# Design review: an antibody Fv against ribosomal protein bS16

The starting design was an antibody Fv modelled against bS16, a protein of the bacterial small ribosomal subunit.

Starting design: VH: EVQLVQSGAEVKKPGSSVKVSCKASGGSLRNYAISWVRQAPGQGLEWMGVIFPTSGDTNYAQKFQGRVTITADESTSTAYMELSSLRSEDTAVYYCARENLVTLALNYWGQGTLVTVSS VL: NFMLTQPHSVSESPGKTVTISCTRSSGDIGFNGVQWYQQRPGSAPTTVIYEGTERRSGVPDRFSGSIDSSSNSASLTISGLKTEDEADYYCQSDDFKLDISVFGGGTKLTVL

Target: MAVRIRMMRMGRKNRPFYRIGAFDAHEERDGMSIENLGTYDPMESNNEKQVTLKRERVDYWLSVGAKPTETVASIFKKLGIAFKK

The two are predicted to dock like this:
């Protein structure tokens, strides 16, 4: 099973919020995740609190070949999380 | 297979309003967003706004704020876009498109609705 | 608010390679994501690339997407150019803070 680590739009009026998760790579999924891995809050002013990740679960998925999207890869680079392209 | 079917072409006078419908066929509007995009003759694509049909939440491009209203009816799997105070510059094909909440791509598009605004 | 700038038109001969650029005026393009759409005359757009680099199912592998962080730009590259590739191409990116989307101005690809 091909797995991508993606950011999902949670959509709230005037309060954007995103979930980071492991997803089946099939592009036509209805937005259901295999596992919730964390969150991204674009409105958080404290950079250390903008992203919350279950680090051990992220590392597991990366170890079994899951690939981050460009968006998630940018987050991982800022956080010092190593991944294969 | 998801299909989006839009209401038919309309001819409107300046100052009036138009309401275009977008019905999901072969699926529902649950767990997806519907965006509205227009294209004036010979011009590019212009994003107008989005609705999350489950919650009813909307966001609009600033250019259309105050003139556009996007709604949805879950019971009929139909989204609507209403544009008020029409001007000749609003003559365009209006598309609805379903946004994948994960990839953010607009993967399913309606056939488009031509709205002509003329005196 | 940001803008996505594309060349107005590009042209190239069959069998050659063409690249269409998309430059974002503010905010990191890689982080905010990029999609590419193909629109043939009289038809609604169709997705060819999503998440910057991923081909939609059914899109030939001669289509590819890339991100250049240093120039804050995305590129759509079409190799082995065919006459059926003649179309308008649009990039699209988001602003996650404002929860809105923006299209580039579009690029007319002519295959000569």
């Amino acid at each position: 099973m091909a797995v991508r680590i993606r950011m999902m739009r949670m959509g709230r009026k005037n309060r954007p919020f995103y979930r980071i998760g492991a997803f089946d790579a099939h592009e036509e999924r209805d937005g259901m995740s295999i596992e919730n891995l964390g969150t991204y809050d674009p409105m958080e002013s404290n950079n250390e609190k903008q992203v919350t990740l279950k680090r051990e679960r992220v590392d597991y998925w990366l170890s079994v070949g899951a690939k981050p999207t460009e968006t998630v890869a940018s987050i991982f680079k800022k956080l010092g999380i190593a991944f294969k392209k | 297979e998801v299909q989006l079917v839009q209401s038919g072409a309309e001819v409107k006078k300046p100052g009036s309003s138009v309401k275009v419908s977008c019905k999901a066929s072969g699926g529902s509007l649950r767990n997806y967003a519907i965006s509205w995009v227009r294209q004036a003759p010979g011009q590019g694509l212009e994003w107008m706004g989005v609705i999350f049909p489950t919650s009813g939440d909307t966001n609009y491009a600033q250019k259309f704020q105050g003139r556009v209203t996007i709604t949805a009816d879950e019971s009929t799997s139909t989204a609507y876009m209403e544009l008020s105070s029409l001007r000749s510059e609003d003559t365009a094909v209006y598309y609805c498109a379903r946004e994948n909440l994960v990839t953010l791509a607009l993967n399913y598009w309606g056939q488009g609705t031509l709205v002509t605004v003329s005196s | 608010n940001f803008m996505l700038t594309q060349p107005h038109s590009v042209s190239e001969s069959p069998g050659k390679t063409v690249t269409i650029s998309c430059t974002r005026s503010s905010g990191d393009i890689g982080f905010n994501g990029v999609q590419w759409y193909q629109q043939r005359p009289g038809s609604a757009p169709t997705t060819v690339i999503y998440e910057g680099t991923e081909r939609r199912s059914g899109v030939p592998d001669r289509f590819s997407g890339s991100i250049d962080s240093s120039s804050n730009s995305a590129s759509l590259t079409i190799s082995g150019l065919k006459t059926e590739d003649e179309a308008d191409y649009y990039c699209q990116s988001d602003d996650f803070k404002l929860d809105i989307s923006v299209f580039g101005g579009g690029t007319k690809l002519t295959v000569l």

All structures and binding outcomes here came from computed models of the complex, not from measurement. Binder residues carry H: (heavy) or L: (light), target residues have no prefix, and numbering is sequential along each chain.

CDR-H3 lay against a target strand, with H:Leu101 hydrogen-bonded backbone to backbone with Arg9 and H:Val102 nestled among Arg6, Met8, Phe23 and Gly31. L:Phe31 rested on Tyr40 and the helix bearing Thr71, Ser74 and Ile75, while L:Phe96 met Met7, Tyr18 and Thr71. Salt bridges joined L:Glu51 to Arg6, L:Glu54 to Arg4, L:Asp99 to Arg9 and L:Arg56 to Glu27. This design was the first running best.

## Mutant 1

H:Val102Trp + L:Gly30Ala + L:Arg56Tyr changed the valine against Met8 and Phe23, a glycine grazing Glu70 and Thr71, and the arginine paired with Glu27. The mutant came out behind in the prediction. Its placement was uncertain, so crowding by tryptophan and loss of the salt bridge were only possible explanations.

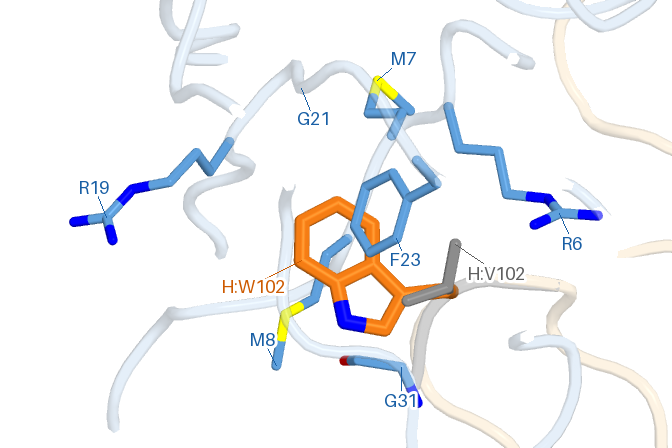
H:Val102Trp is shown with the old side chain gray, the new one orange, and target residues including Arg6, Met8 and Phe23 blue. Here and below, any dashes link polar atoms that lie close in one sampled model; some don't hold up in repeat predictions, and the text doesn't count them.

## Mutant 2

H:Tyr108Phe + L:Tyr50Arg + L:Arg56Phe replaced a hydrogen-bond partner of Glu28 and the light-chain residues lying against Glu27. This was expected to be a weaker binder, and no reliable pose emerged. Removing polar partners of this acidic loop may have cost more than the new arginine returned.

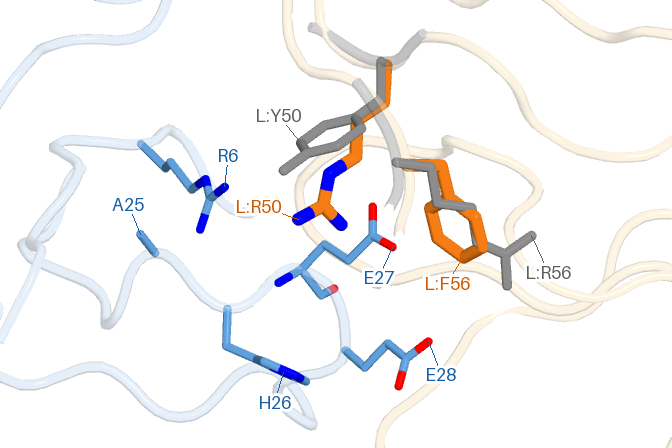
L:Tyr50Arg + L:Arg56Phe is laid onto the earlier pose near Arg6, Glu27 and Glu28.

## Mutant 3

In H:Leu29Gly + H:Asn100Ser + L:Gly30Ala, the leucine had made no lasting contact, the asparagine had brushed Glu28 and Arg29, and the glycine had grazed Glu70 and Thr71. The combination was predicted to boost binding and became the running best.

L:Ala30 hydrogen-bonded to Thr71 through its backbone and L:Asp28 gained a bond to Ser74, although H:Val102 lost its packing against Arg6. The new heavy-chain residues made only glancing contacts. Alanine, being less flexible than glycine, may have steadied CDR-L1 against the helix, but its contribution was not isolated.

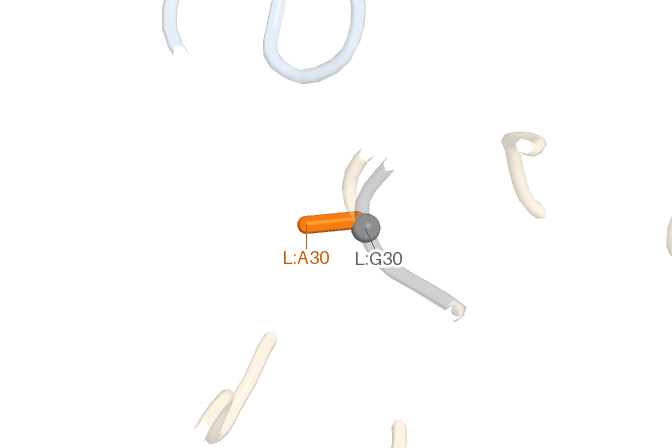
L:Gly30Ala is shown with no target residue close enough to be drawn.

## Mutant 4

H:Phe52Thr exchanged the CDR-H2 ring lying against Arg9 for a small polar side chain. It was predicted to diminish binding sharply, and the complex could not be modelled with confidence. An aromatic ring offers arginine a broad surface to lie on, which threonine probably could not supply.

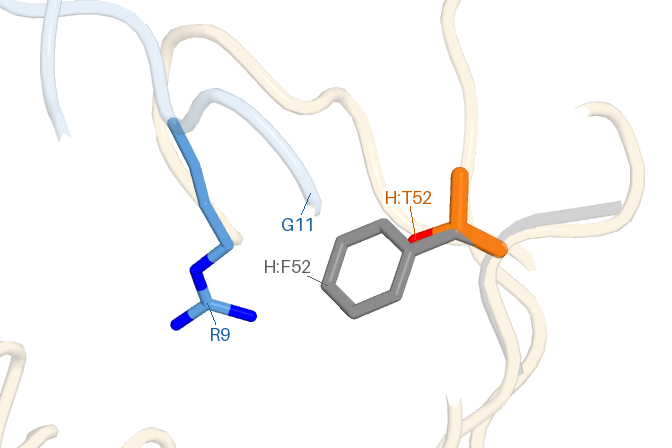
H:Phe52Thr is laid onto the earlier pose beside Arg9 and Gly11.

## Mutant 5

H:Ser28Thr added a methyl group to a CDR-H1 residue with no consistent target contact. It was predicted to be harmless but offered no gain, and was not kept. Threonine also stayed clear of the target, which probably explained the indifference, although L:Ala30 lost a backbone hydrogen bond to Thr71.

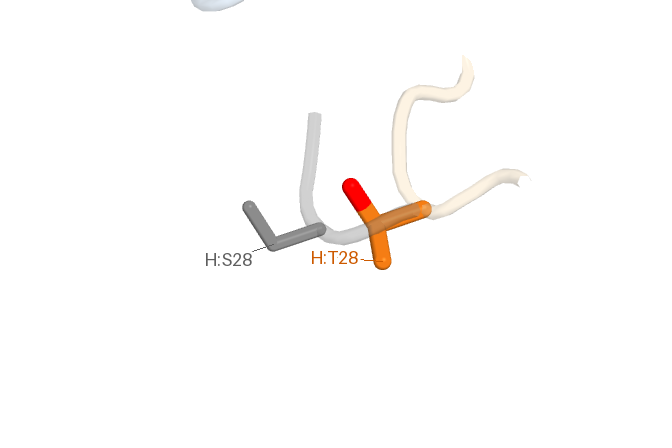
H:Ser28Thr is shown with no target residue within drawing range.

## Mutant 6

L:Asp94Phe replaced a CDR-L3 aspartate that only skimmed Arg9. The mutant was expected to be a stronger binder and became the running best.

The ring settled against Arg9 and Tyr18. H:Val102 regained Arg6, L:Phe31 reached Met7 and L:Asp99 added a backbone hydrogen bond to Arg9, while L:Ala30 lost a bond to Thr71 and L:Lys97 left Pro42. Packing seemed more useful here than a poorly engaged negative charge, even beside an arginine.

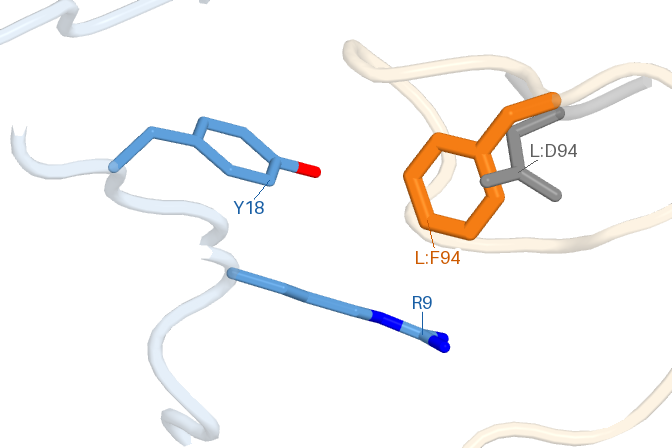
L:Asp94Phe is shown with Arg9 and Tyr18.

## Mutant 7

H:Phe52Asp + L:Phe31Leu + L:Phe96Leu replaced the rings contacting Arg9 and Gly11, Tyr40 and the helix, and Met7 and Tyr18, respectively. It came out far behind in the prediction, without a dependable pose. Given mutant 4, losing H:Phe52 might have sufficed, so the leucines could not be judged separately.

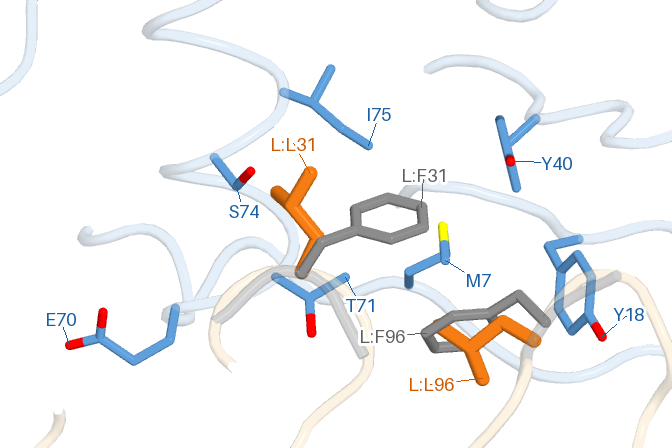
L:Phe31Leu + L:Phe96Leu is laid onto the earlier pose among Met7, Tyr18, Tyr40 and Thr71.

## Mutant 8

H:Tyr32Asn + H:Leu104Val + L:Phe31Gly shrank side chains that touched Asp30, Arg9 and the patch around Tyr40 and Ile75, respectively. The set was predicted to be severely damaging. No trustworthy pose resulted, but glycine would have left the largely hydrophobic patch uncovered, a plausible contributor.

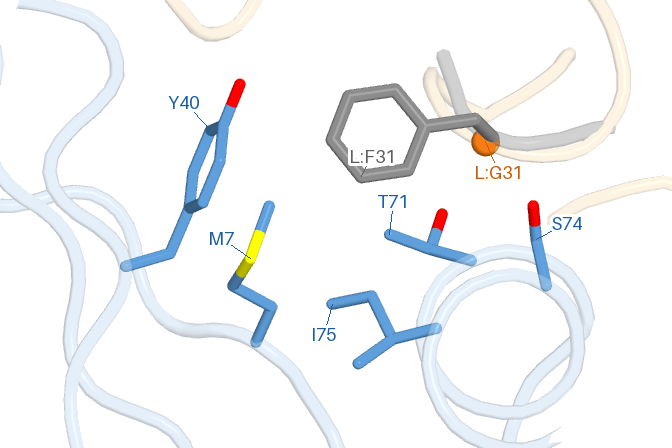
L:Phe31Gly is laid onto the earlier pose near Met7, Tyr40, Thr71 and Ile75.

## Mutant 9

H:Arg98Pro + L:Glu54Asp + L:Phe94Tyr altered the salt-bridge partners of Asp30 and Arg4, along with the ring against Arg9 and Tyr18. This was expected to be a much weaker binder, and its contacts were unresolved. Proline may have distorted the base of CDR-H3, though the shorter acid or added hydroxyl could also have mattered.

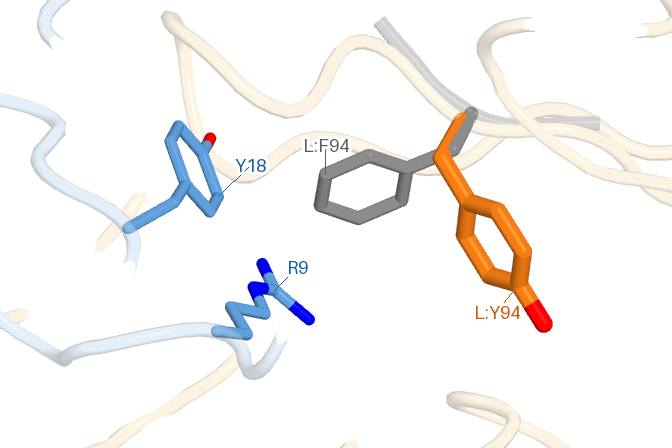
L:Phe94Tyr is laid onto the earlier pose beside Arg9 and Tyr18.

## Mutant 10

L:Ala30Gly + L:Phe31Leu + L:Phe94Asp restored the starting residues beside Thr71 and Arg9 and replaced the ring against Tyr40. It was predicted to diminish binding greatly and gave no convincing pose. Undoing mutant 6 probably contributed, perhaps compounded by a looser CDR-L1.

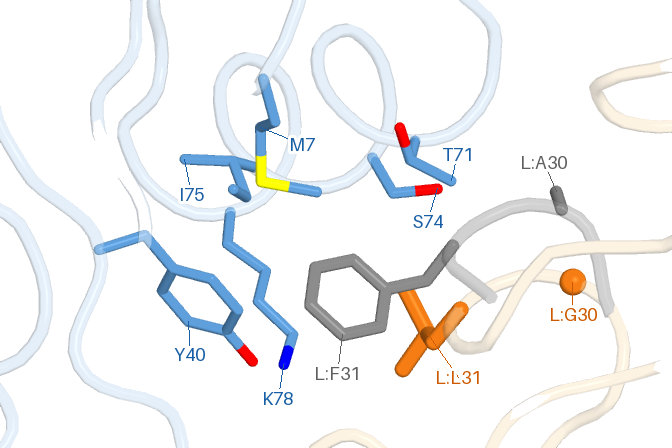
L:Ala30Gly + L:Phe31Leu is shown with Met7, Tyr40, Thr71, Ser74 and Ile75.

## Mutant 11

In H:Asn59Ser + H:Thr103Ile + H:Asn107Asp, neither asparagine had held a steady contact, and the threonine had only brushed Arg6 and Glu28. The mutant came out ahead in the prediction and became the running best.

H:Ile103 lay against Arg6, and both it and H:Val102 hydrogen-bonded to that residue through their backbones. H:Leu104 reached Met7, H:Asp57 bonded to the Asn14 backbone, and H:Asp107 lightly touched Arg29, while H:Ser59 stayed clear. Losses included the salt bridge from H:Glu99 to Arg9 and contacts with Gly11 and Gly31. A closer fit of CDR-H3 along the strand likely outweighed these, though no single substitution could take the credit.

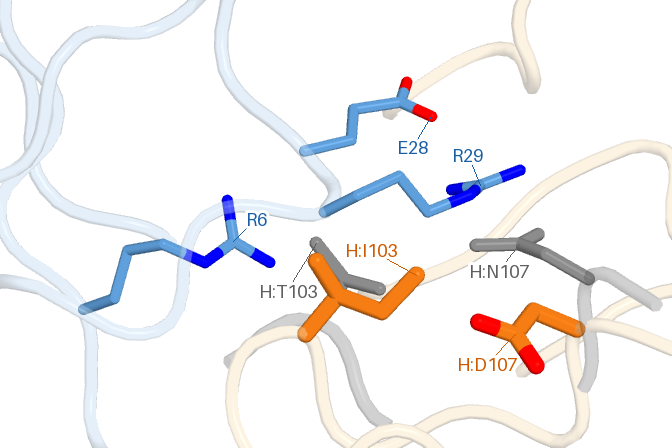
H:Thr103Ile + H:Asn107Asp is shown with Arg6, Glu28 and Arg29.

## Mutant 12

H:Tyr108Phe removed the hydroxyl from a tyrosine that by now lay against Arg29 and hydrogen-bonded to it. The substitution was predicted to be harmful. Phenylalanine kept the packing but not the bond, suggesting that the hydroxyl itself was useful.

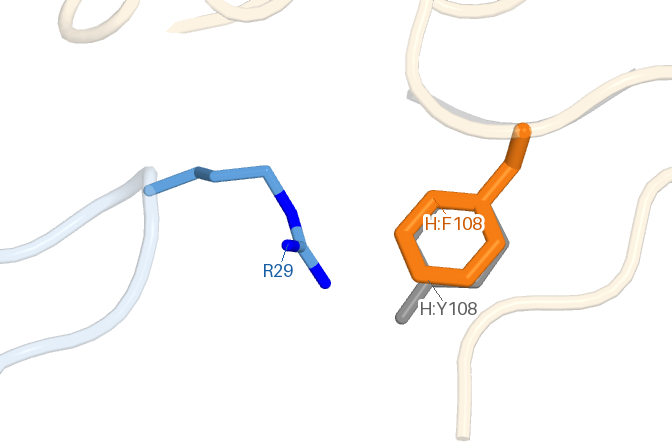
H:Tyr108Phe is shown beside Arg29.

## Mutant 13

L:Arg56Glu + L:Ser57His + L:Phe96Ile changed an arginine now near the like-charged Arg29, a serine with no stable contact, and the ring on Met7 and Tyr18. It came out behind in the prediction.

L:Glu56 formed a salt bridge with Arg29, L:Ile96 kept the ring's partners, and L:His57 stayed clear. Elsewhere, L:Glu51 traded a bond to the Thr71 backbone for a salt bridge with Arg6, H:Tyr108 lost its bond to Arg29, and H:Leu104 left Met7. The new glutamate may have competed with the tyrosine, but the contacts gave no clear explanation.

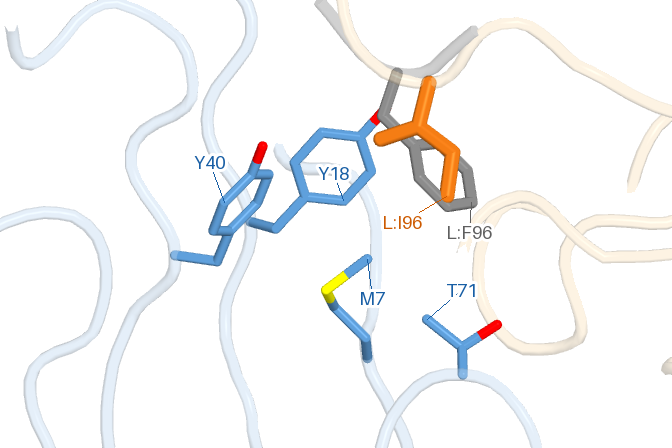
L:Phe96Ile is shown with Met7, Tyr18, Tyr40 and Thr71.

## Mutant 14

H:Phe52Asp + H:Ile103Thr + L:Phe31Leu altered residues resting on Arg9, Arg6 and the Tyr40 patch, respectively. It was predicted to be highly damaging, and the Fv found no reliable placement. Loss of the H:Phe52 ring was again a likely contributor.

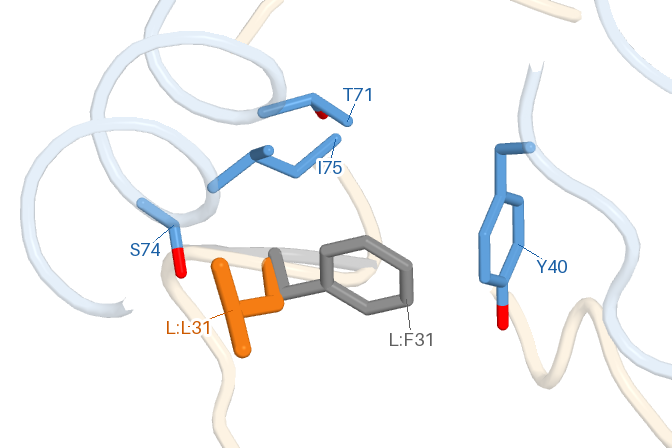
L:Phe31Leu is laid onto the earlier pose near Tyr40, Thr71, Ser74 and Ile75.

## Mutant 15

H:Val102Tyr enlarged the residue that sat against Met8, Phe23 and Asp30 and bonded to Arg6 through its backbone. The mutant was expected to be a far weaker binder, with no well-defined pose. The site probably lacked room for an aromatic ring, consistent with the tryptophan in mutant 1.

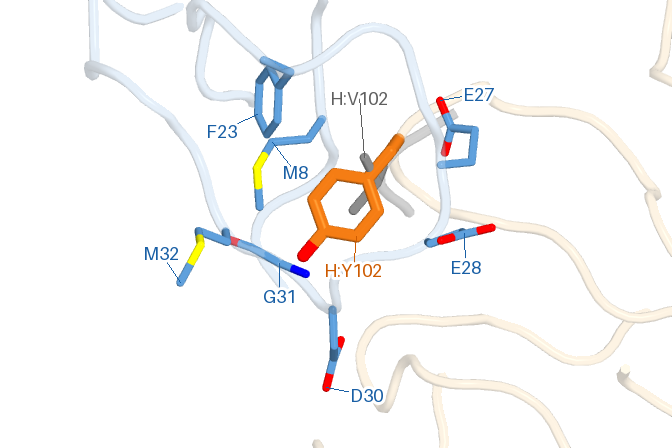
H:Val102Tyr is shown among target residues including Met8, Phe23 and Asp30.

## Mutant 16

L:Phe31Tyr + L:Asn32Tyr + L:Tyr50Gln changed the ring on Tyr40, Thr71 and Ile75, plus residues lightly touching Thr71 and Arg6. It came out far behind in the prediction, and its contacts could not be established. Extra bulk and a hydroxyl near Ile75 may have disturbed the fit against the helix.

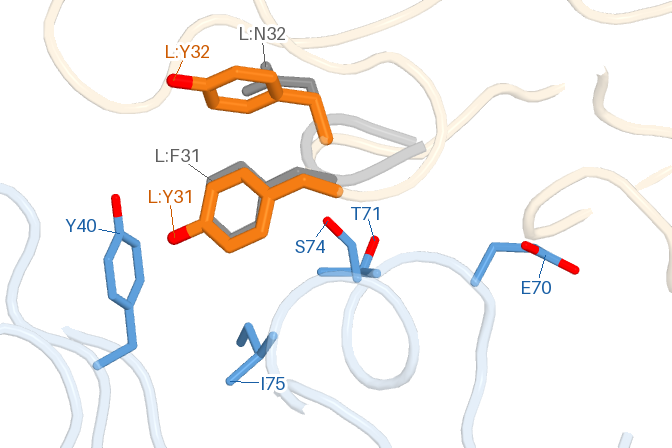
L:Phe31Tyr + L:Asn32Tyr is laid onto the earlier pose near Tyr40, Glu70, Thr71 and Ile75.

## Mutant 17

H:Ile103Thr + L:Arg56Pro + L:Phe94Asp replaced the isoleucine on Arg6, the arginine near Arg29, and a phenylalanine that no longer held a steady target contact. Together they were predicted to be very harmful.

H:Thr103 lay against Glu28 and Arg29 instead of Arg6, and neither new light-chain residue engaged the target. H:Val102 lost its backbone bond to Arg6, H:Leu104 its Met7 contact and H:Tyr108 its bond to Arg29. CDR-H3 appeared to have shifted on the strand, and new Arg6 contacts, packing from H:Val102 and a salt bridge from L:Glu51, seemingly did not compensate.

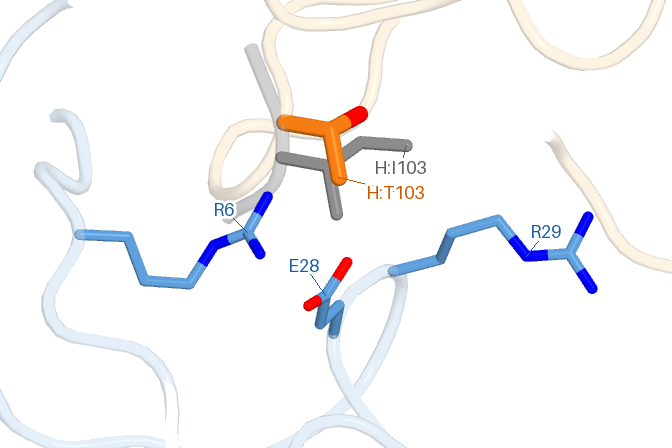
H:Ile103Thr is shown with Arg6, Glu28 and Arg29.

## Mutant 18

H:Asp107Ser removed a carboxylate that only grazed Arg29. This alone was predicted to diminish binding greatly. Serine made no lasting contact, and the loop lost the H:Val102 backbone bond to Arg6, the H:Ile103 packing against Arg6 and the H:Leu104 contact with Met7, although L:Glu51 gained a salt bridge with Arg6. The lost contacts had arrived with mutant 11, suggesting that aspartate helped position CDR-H3 in a way that serine, and perhaps the original asparagine, could not.

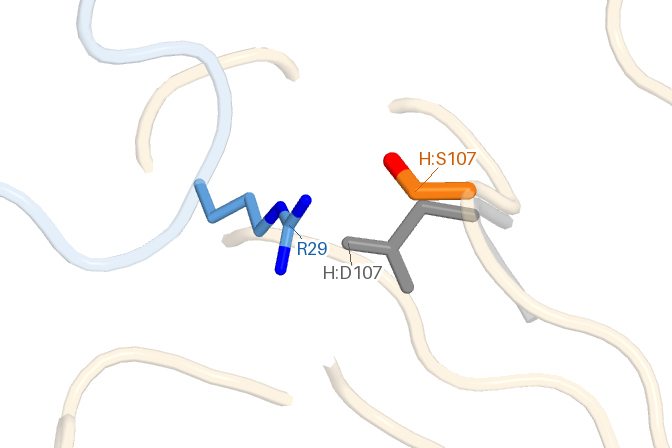
H:Asp107Ser is shown beside Arg29.

## The best design

Mutant 11 was the overall best and came out far ahead of the start in the prediction, with a confidently modelled interface. It carried H:Leu29Gly + H:Asn59Ser + H:Asn100Ser + H:Thr103Ile + H:Asn107Asp + L:Gly30Ala + L:Asp94Phe.

Final design: VH: EVQLVQSGAEVKKPGSSVKVSCKASGGSGRNYAISWVRQAPGQGLEWMGVIFPTSGDTSYAQKFQGRVTITADESTSTAYMELSSLRSEDTAVYYCARESLVILALDYWGQGTLVTVSS VL: NFMLTQPHSVSESPGKTVTISCTRSSGDIAFNGVQWYQQRPGSAPTTVIYEGTERRSGVPDRFSGSIDSSSNSASLTISGLKTEDEADYYCQSFDFKLDISVFGGGTKLTVL

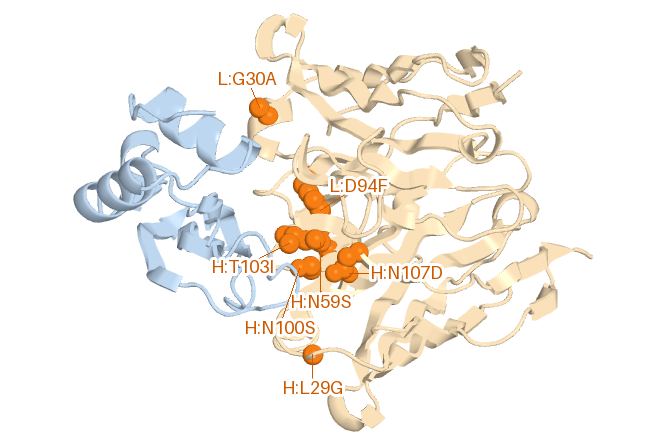
The whole final complex is shown with the target pale blue, the binder pale orange and side chains that differ from the start as orange spheres.

## What this target wants

The predictions favored a CDR-H3 fitted along the strand from Arg6 to Arg9, with backbone hydrogen bonds and aliphatic packing across H:Leu101, H:Val102, H:Ile103 and H:Leu104. Single substitutions supported a compact side chain at H:102, aspartate at H:107, a tyrosine hydroxyl at H:108 for Arg29, and an aromatic ring at H:52 for Arg9. Phenylalanine was also preferred to aspartate at L:94, although its direct contacts did not persist.

The best model placed L:Phe31 against Tyr40 and the helix, L:Ala30 beside Thr71, and L:Phe96 against Met7 and Tyr18, with the acids L:Glu54 and L:Asp99 meeting the strand's arginines. None of these positions was varied alone, so their requirements were less certain, though every mutant that replaced L:Phe31 came out far behind in the prediction.

The predictions argued against aromatic bulk at H:102, small polar residues at H:52, and treating a residue such as H:Asp107 as dispensable because it scarcely touched the target.